The target is mouse thioredoxin domain-containing protein 8: MVKRIKNMSELKELFSDAGNKLVVVEFSAKWCGPCKTIAPVFQAMSLKYQNVTFAQVDVDSSKELAEHCDITMLPTFQMFKYTQKVTPFSRLKRVLCCLRSGPKSKMIFECHGADAKQLEKKIQELM

The starting design is a 70-residue minibinder: DELERMAERLQRLVEKSNSERASHVFYQIRRLFNRLQGGDHHARDRSARHRALRRRIYRLAQELLRILAQ

Predicted complex (target, then binder):
């Protein structure tokens, strides 16, 4: 099931609920043709990979979230994973990413476009 | 206003297109339009900034139409 995320608070809850699961977030818009093309495939993946958390953000209705995540192309897929390991300088170094707070979920991959095969291959690799 | 009508027309054209490049350019137009409407209301730089943003929107609109004509 693909969960619709409207704001940063809901995204933080998604990461918290996901635990150690891979989280895949699609950024899209209703007017985006390639987004419409990949949408049914993305939903099918969400049913196939029940050990992966799938979410969707509409960039028009969630503009601040899209800006925070530095979205410049549609569709964009960002993948996140919880890290239990603290780097030697984790509190001294912060890599800027769309999500810096909360339960240590970090972006591990980003891709663009309606290439469902590439997307599924990466999900299988990173799950 | 005129920019809003143009944006609505461009959106309809992009929606009929399956072009990732067209979607990319239109999204840039949408982001600039959002800056015009609400993100910064300081009066001291409004007229020059608005003119610059409008020029960028028109340039991107021309590029988008070229993409869609292909």
């Amino acid at each position: 099931m693909v969960k619709r995320i409207k704001n940063m608070s809901e995204l933080k809850e998604l990461f918290s609920d996901a635990g150690n699961k891979l989280v895949v977030v699609e950024f899209s818009a209703k007017w985006c043709g390639p987004c419409k093309t990949i949408a049914p495939v993305f939903q099918a993946m969400s049913l196939k990979y029940q050990n992966v958390t799938f979410a969707q953000v509409d960039v028009d209705s969630s503009k601040e979230l899209a800006e925070h995540c530095d979205i410049t192309m549609l569709p964009t897929f960002q993948m996140f994973k919880y890290t239990q390991k603290v780097t030697p300088f984790s509190r001294l170094k912060r890599v800027l990413c769309c999500l810096r707070s909360g339960p240590k979920s970090k972006m591990i991959f980003e891709c663009h476009g309606a290439d469902a095969k590439q997307l599924e291959k990466k999900i299988q690799e990173l799950m | 206003d005129e920019l809003e009508r143009m944006a609505e027309r461009l959106q309809r054209l992009v929606e009929k297109s399956n072009s990732e490049r067209a979607s990319h350019v239109f999204y840039q137009i949408r982001r600039l339009f959002n800056r015009l409407q609400g993100g910064d209301h300081h009066a001291r730089d409004r007229s020059a900034r608005h003119r610059a943003l409008r020029r960028r929107i028109y340039r991107l609109a021309q590029e988008l139409l070229r993409i869609l004509a292909q």

The site centres on the target's Trp31, a loop residue surrounded by side chains from the binder's first two helices. Nearby, the target offers Pro34, a loop from Ile71 to Pro75 with accessible backbone groups, and charged residues including Lys36, Asp60 and Lys63. All structures and binding outcomes here are computed predictions, with no laboratory measurements behind them. The starting design serves as the first lead.

## Variant 1: position 30

The binder takes leucine in place of Arg30, a second-helix residue that forms a salt bridge with the target's Asp60. Predicted affinity decreases sharply, and the change is dropped. Leucine rests against target Trp31, but the bridge is gone, as is another between binder Arg31 and target Glu67. Nonpolar contact seems a poor exchange for these charge pairs.

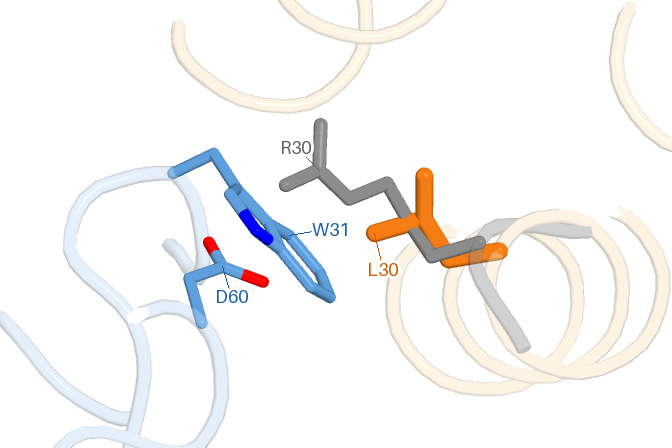
Leucine in place of Arg30 near target Trp31 and Asp60, with the old side chain gray, the new one orange and target residues blue. Dashes in these pictures mark polar contacts in a single prediction; a bond that most other predictions lack is treated as absent in the text.

## Variant 2: position 11

In the first helix, methionine goes in place of Gln11, which lies against target Trp31. Predicted affinity is essentially unchanged, so glutamine stays. Methionine meets the same ring, apparently gaining nothing from its greater hydrophobicity.

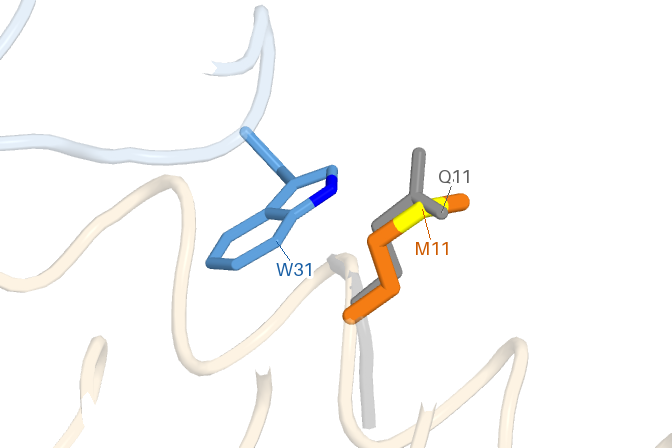
Methionine in place of Gln11, beside target Trp31.

## Variant 3: position 23

This variant has alanine in place of Ser23, a second-helix residue that only grazes target Trp31 through Pro34 and Leu74. It is predicted to bind more tightly and becomes the current lead. Alanine also makes only light contact, while binder Arg30 now leans on target Trp31. Alanine favors helices and has no hydroxyl to strip of water, either of which may explain the gain.

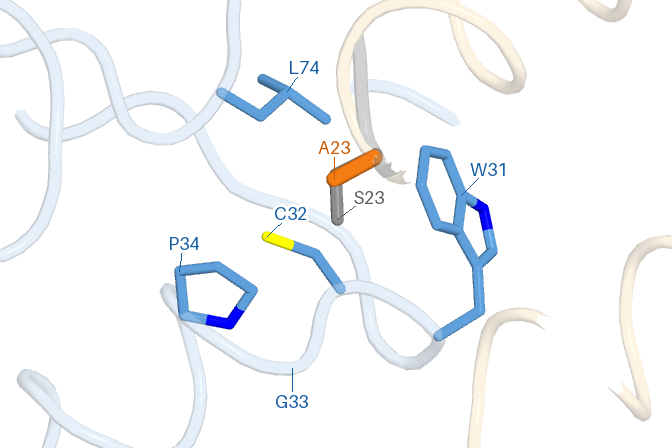
Alanine in place of Ser23, near target Trp31, Cys32, Gly33, Pro34 and Leu74.

## Variant 4: position 15

The first helix receives threonine in place of Glu15, which in the current lead rests on target Trp31. The change is predicted to impair binding greatly and is discarded. Threonine still touches the ring, so the contacts offer no explanation; its branching close to the backbone may suit the helix poorly.

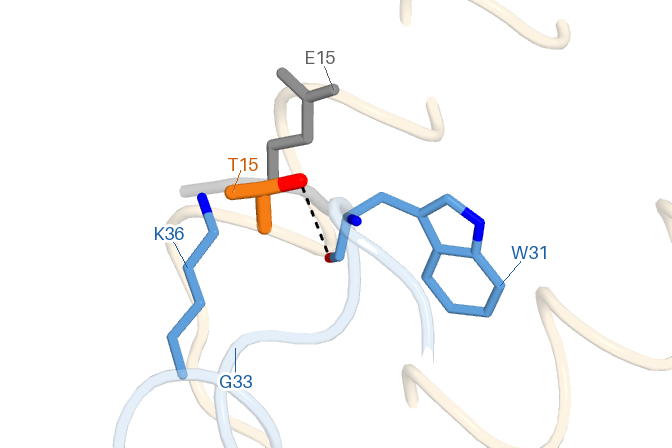
Threonine in place of Glu15, near target Trp31, Gly33 and Lys36.

## Variant 5: position 11

Next comes glutamate in place of Gln11, a neighbor of target Trp31. Predicted binding holds steady, and the current lead stands. Glutamate keeps the ring contact. Elsewhere, binder Glu15 gains packing and a salt bridge with target Lys36, while binder Arg30 leaves the tryptophan, shifts that may offset each other.

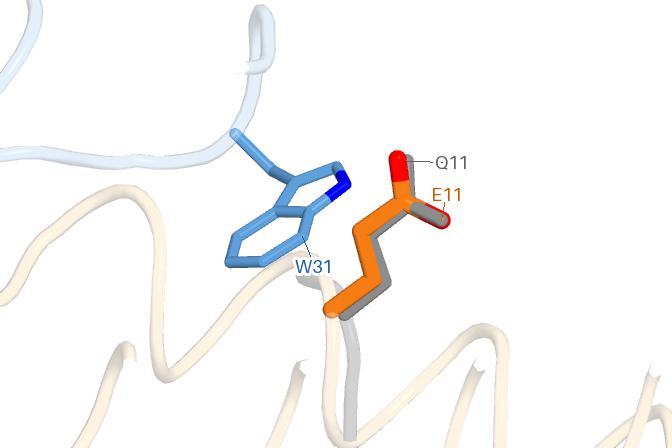
Glutamate in place of Gln11, beside target Trp31.

## Variant 6: position 15

Lysine in place of Glu15 reverses the charge of a side chain lying against target Trp31. This variant is predicted to bind more weakly and is set aside. Lysine keeps that contact but also meets target Lys36, where the like charges probably repel. Binder His24 also loses its contact with target Met73.

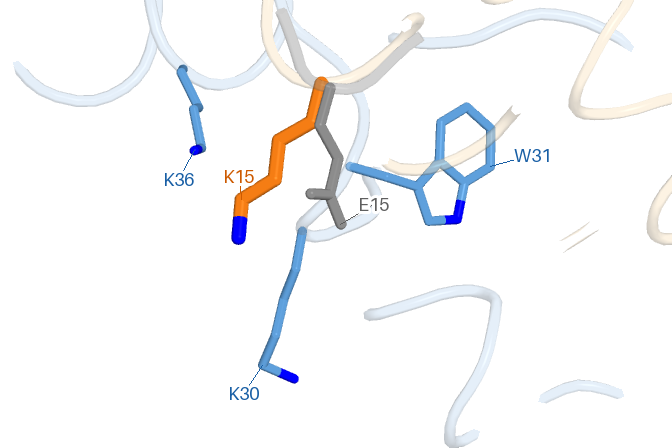
Lysine in place of Glu15, near target Lys30, Trp31 and Lys36.

## Variant 7: position 20

The second helix takes glutamine in place of Glu20, which touches target Pro34 and Gly113 and hydrogen-bonds to the backbone of Ala114. Predicted affinity stays about level, and the change is not adopted. Glutamine keeps the proline contact and bonds to the backbone of target Leu74 instead. Binder Tyr27 gains a hydrogen bond to the backbone of target Ile71, but binder His24 and Arg30 lose their packing against target Met73 and Trp31, respectively. The trade appears even.

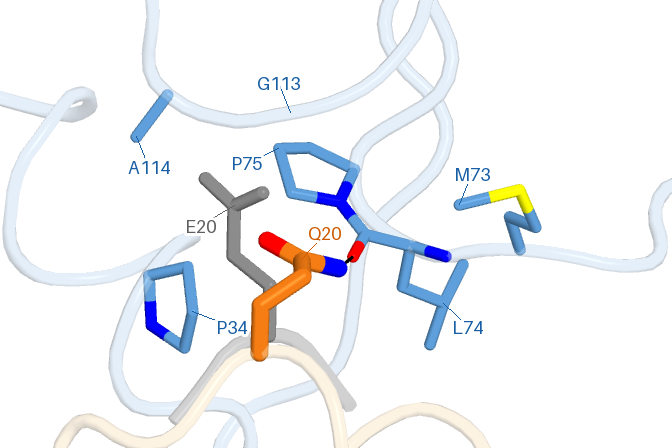
Glutamine in place of Glu20, with target residues including Pro34, Leu74, Gly113 and Ala114.

## Variant 8: positions 18, 27 and 30

The binder carries glutamine in place of Asn18, tryptophan in place of Tyr27 and alanine in place of Arg30. Asn18, in the loop between the first two helices, hydrogen-bonds to target Thr37. Tyr27, on the second helix, nestles among target Trp31, Val59, Ile71, Thr72 and Leu74, and Arg30 engages target Trp31 and Asp60.

Predicted affinity falls steeply, and none of the changes is kept. No reliable bound arrangement emerges. Crowding by the larger ring and loss of the salt bridge are plausible causes, but cannot be separated.

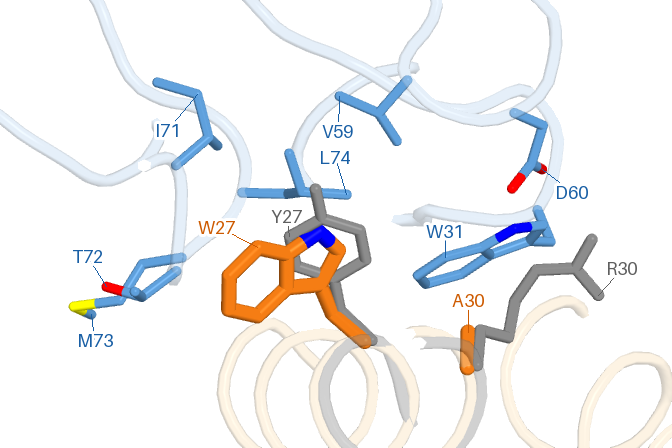
Tryptophan in place of Tyr27 and alanine in place of Arg30, overlaid on the current lead's pose near target Trp31, Val59, Asp60 and Ile71 through Leu74.

## Variant 9: positions 20, 28 and 31

The second helix has glutamine in place of Glu20, isoleucine in place of Gln28 and aspartate in place of Arg31. Glu20 contacts target Pro34, Gly113 and Ala114, Gln28 hydrogen-bonds to the backbone of target Thr72, and Arg31 brushes target Ile71 and Thr72.

The combination is predicted to bind far more weakly and is rejected. Its placement is too uncertain to reveal contacts. Since glutamine at position 20 is neutral alone, suspicion falls on the other two changes, separately or together.

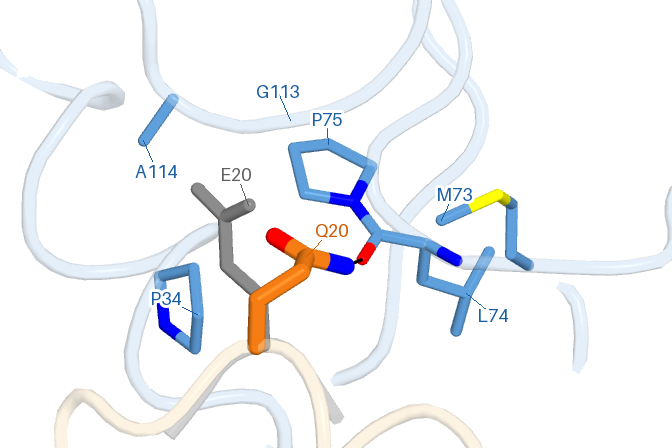
Glutamine in place of Glu20, one of this variant's changes, near target Pro34, Leu74, Gly113 and Ala114.

## Variant 10: position 15

Histidine goes in place of Glu15, which flanks target Trp31. A large decrease in predicted affinity follows, so glutamate remains. Histidine touches target Trp31 and Lys36, while binder Asn34 loses contact with target Lys63. The rigid ring may nudge the binder out of its preferred position.

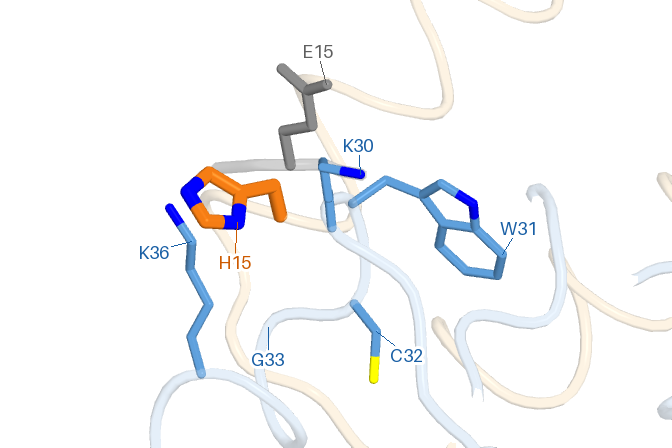
Histidine in place of Glu15, near target Lys30 through Gly33 and Lys36.

## Variant 11: position 27

Here valine stands in place of Tyr27, whose ring contacts target Trp31, Val59, Ile71, Thr72 and Leu74. This is predicted to impair binding severely, and tyrosine is retained. Valine no longer reaches target Val59 or Ile71, probably leaving the hydrophobic patch underfilled. Binder Arg30 also leaves target Trp31 and sits near the like charge of target Lys63. New salt bridges, from binder Glu15 to target Lys36 and binder Arg31 to target Asp70, apparently cannot compensate.

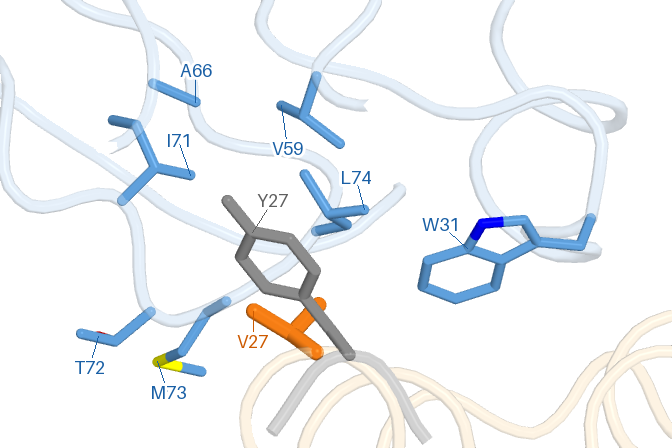
Valine in place of Tyr27, among target Trp31, Val59, Ala66 and Ile71 through Leu74.

## Variant 12: positions 15, 20 and 26

This variant combines lysine in place of Glu15, isoleucine in place of Glu20 and methionine in place of Phe26. Glu15 and the second helix's Phe26 both touch target Trp31, while Glu20 meets target Pro34, Gly113 and Ala114.

Predicted affinity decreases, leaving the current lead in place. Lysine and methionine both contact the tryptophan, and lysine adds a backbone-to-backbone hydrogen bond with it. Isoleucine keeps the packing at position 20 but loses the bond to target Ala114. Binder Ala23 settles against target Pro34, and binder Tyr27 bonds to the backbone of target Ile71. Added contacts evidently need not bring a net gain, and no single change can be blamed.

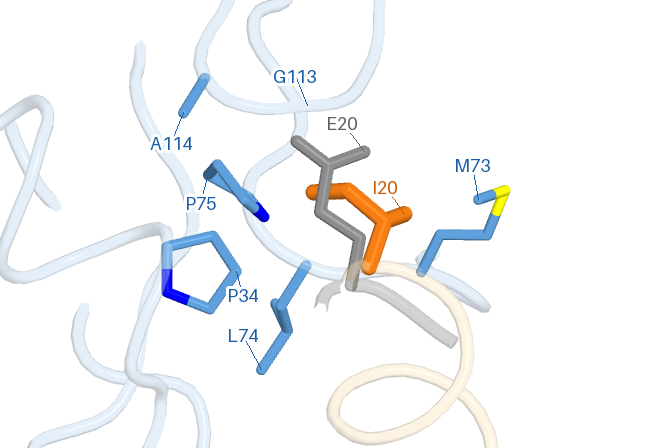
Isoleucine in place of Glu20, near target Pro34, Leu74, Gly113 and Ala114.

## Variant 13: position 18

The binder's loop takes aspartate in place of Asn18, the hydrogen-bond partner of target Thr37. The variant is predicted to bind about as tightly as the current lead, which is kept. Aspartate only skims target Gly33, Pro34 and Thr37, suggesting that the lost bond contributes little.

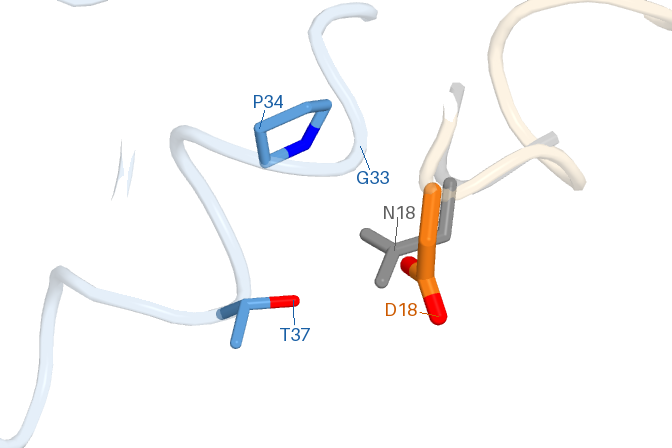
Aspartate in place of Asn18, near target Gly33, Pro34 and Thr37.

## Variant 14: position 31

Alanine goes in place of binder Arg31, which has only glancing contact with target Ile71 and Thr72. Predicted binding is much weaker, so arginine stays. Alanine makes no lasting contact, and binder Gln28 loses its bond to the backbone of target Thr72, although binder Tyr27 gains one to that of target Ile71. Arginine may steady its neighbor or attract target Glu67, its partner in the starting design; its direct contacts alone do not explain so large a loss.

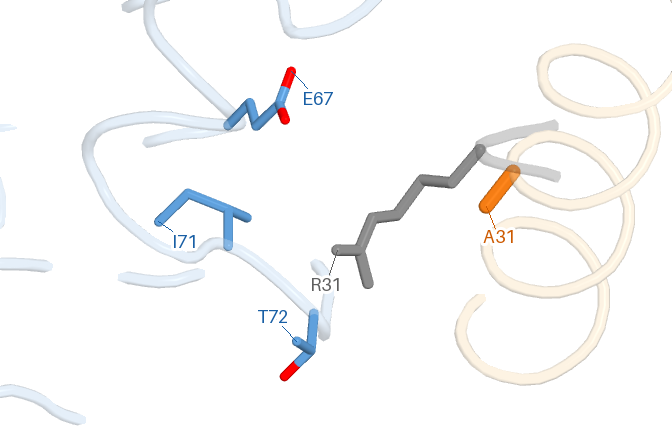
Alanine in place of Arg31, near target Glu67, Ile71 and Thr72.

## Variant 15: positions 11, 15 and 20

The binder carries glutamate in place of Gln11, serine in place of Glu15 and glutamine in place of Glu20. Gln11 and Glu15 border target Trp31, and Glu20 contacts target Pro34, Gly113 and Ala114.

Together the changes are predicted to improve binding, and this variant becomes the current lead. Glu11 and Ser15 stay against the tryptophan, and Ser15 adds a backbone hydrogen bond to target Lys36. Gln20 touches target Pro34 and bonds to the backbone of target Leu74. As in variant 7, binder Tyr27 bonds to the backbone of target Ile71, while binder His24 and Arg30 lose packing contacts. The changes at 11 and 20 are each neutral alone, but serine is never tested alone, so the gain may depend on the combination.

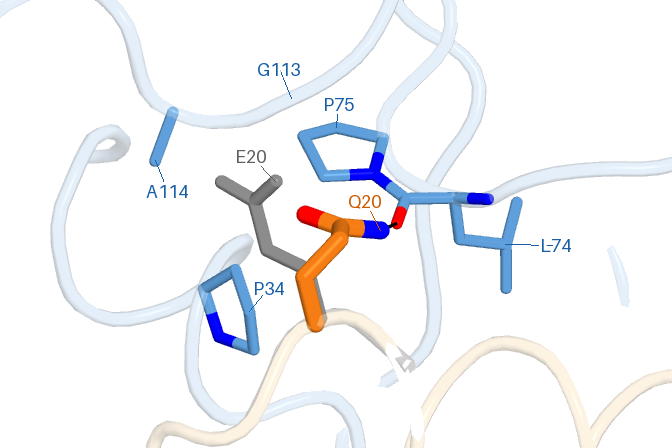
Glutamine in place of Glu20, near target Pro34, Leu74, Pro75, Gly113 and Ala114.

## Variant 16: positions 14, 23 and 27

The changes are isoleucine in place of Val14, glutamate in place of Ala23 and alanine in place of Tyr27. Val14, on the first helix, touches target Trp31; Ala23 grazes target Trp31, Cys32 and Pro34; and Tyr27 fills the hydrophobic patch and bonds to target Ile71.

Predicted affinity decreases greatly, and all three are dropped. The binder cannot be placed with confidence. Removing the ring and putting a charge in close quarters could both hurt, though neither effect is isolated.

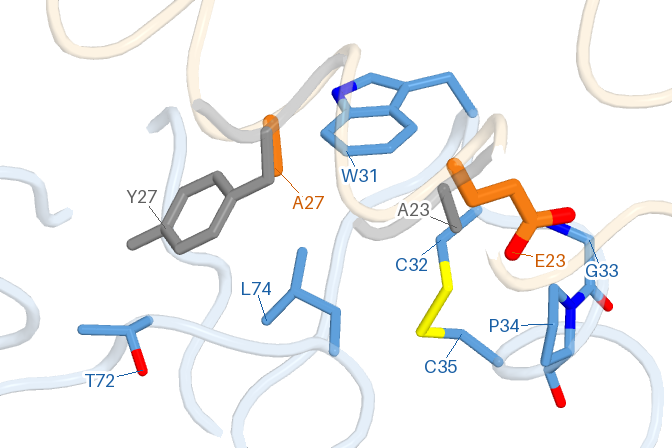
Alanine in place of Tyr27 and glutamate in place of Ala23, overlaid on the current lead's pose near target Trp31 through Cys35, Thr72 and Leu74.

## Variant 17: position 34

The second helix receives aspartate in place of Asn34, which lies against target Lys63. There is no clear shift in predicted affinity, and asparagine stays. Aspartate keeps the contact without forming a salt bridge, which may be why the complementary charge adds nothing.

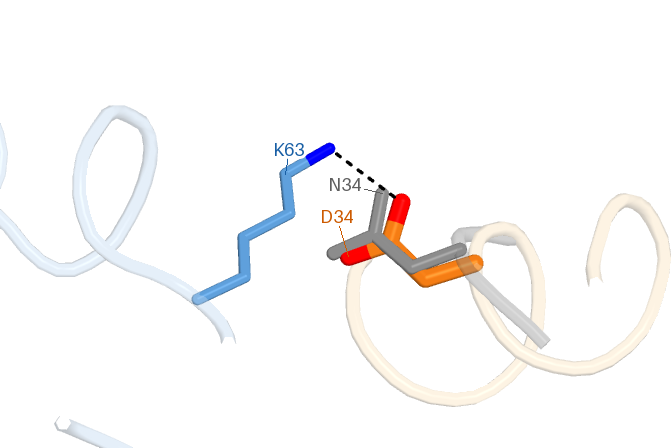
Aspartate in place of Asn34, beside target Lys63.

## Variant 18: position 20

Isoleucine stands in place of Gln20, which touches target Pro34 and bonds to the backbone of target Leu74. The variant is predicted to bind more weakly and is not kept. Isoleucine preserves only the proline contact. Glutamate and glutamine both hydrogen-bond to the target's backbone from here, so losing that ability is the likely cost.

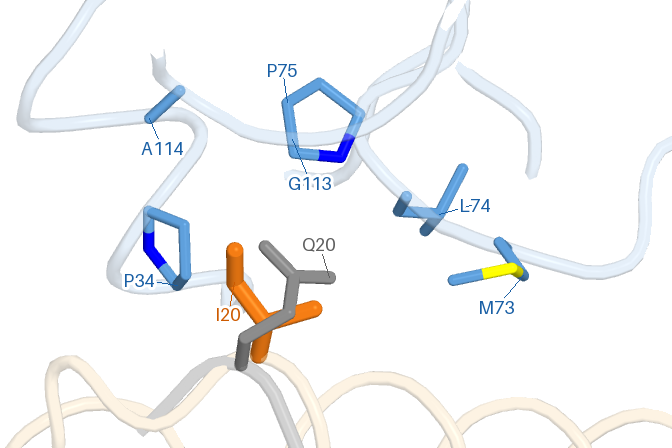
Isoleucine in place of Gln20, near target Pro34, Met73, Leu74 and Pro75.

## Variant 19: position 26

The binder takes valine in place of Phe26, whose ring meets target Trp31. The change is predicted to impair binding strongly and is rejected. Valine still touches the tryptophan and binder Arg30 regains contact with it, but binder Val14 loses its own. The smaller side chain probably loosens the enclosure around the ring.

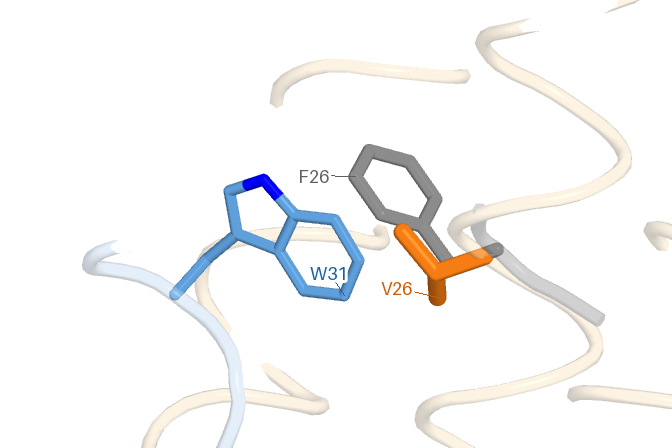
Valine in place of Phe26, beside target Trp31.

## The resulting design

The best design overall is variant 15: DELERMAERLERLVSKSNSQRAAHVFYQIRRLFNRLQGGDHHARDRSARHRALRRRIYRLAQELLRILAQ

It has glutamate in place of Gln11, serine in place of Glu15, glutamine in place of Glu20 and alanine in place of Ser23. It is predicted to bind more tightly than the starting design, and its interface is modelled with confidence.

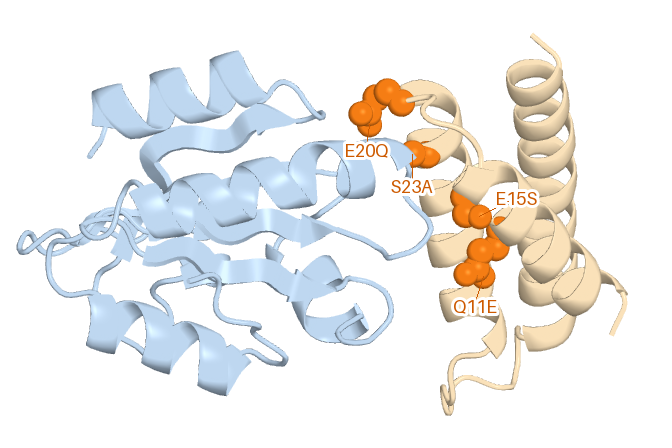
The final complex, with the target pale blue, the binder pale orange and side chains that differ from the start as orange spheres.

## What this target wants

The predictions favor a binder that encloses target Trp31 and hydrogen-bonds to the target's backbone at Ile71, Thr72 and Leu74. The binder's aromatic Phe26 and Tyr27 appear central to the packing, with Val14 alongside. Position 20 is best served by glutamine or glutamate, which reach backbone groups, and position 23 by a small alanine. Binder His24 and Gln28 supply further bonds to the backbone, though neither is tested alone. Arginine is favored at binder position 30, opposite target Asp60, and at 31 despite its sparse contacts.

At binder position 15, the predictions favor serine in the company of Glu11 and Gln20, and disfavor threonine, histidine and lysine. Positions 11, 18 and 34 tolerate the substitutions tried. For predicted affinity, the other things to avoid are shrinking either aromatic residue, exchanging either arginine for a nonpolar side chain, and giving up the hydrogen bond at position 20.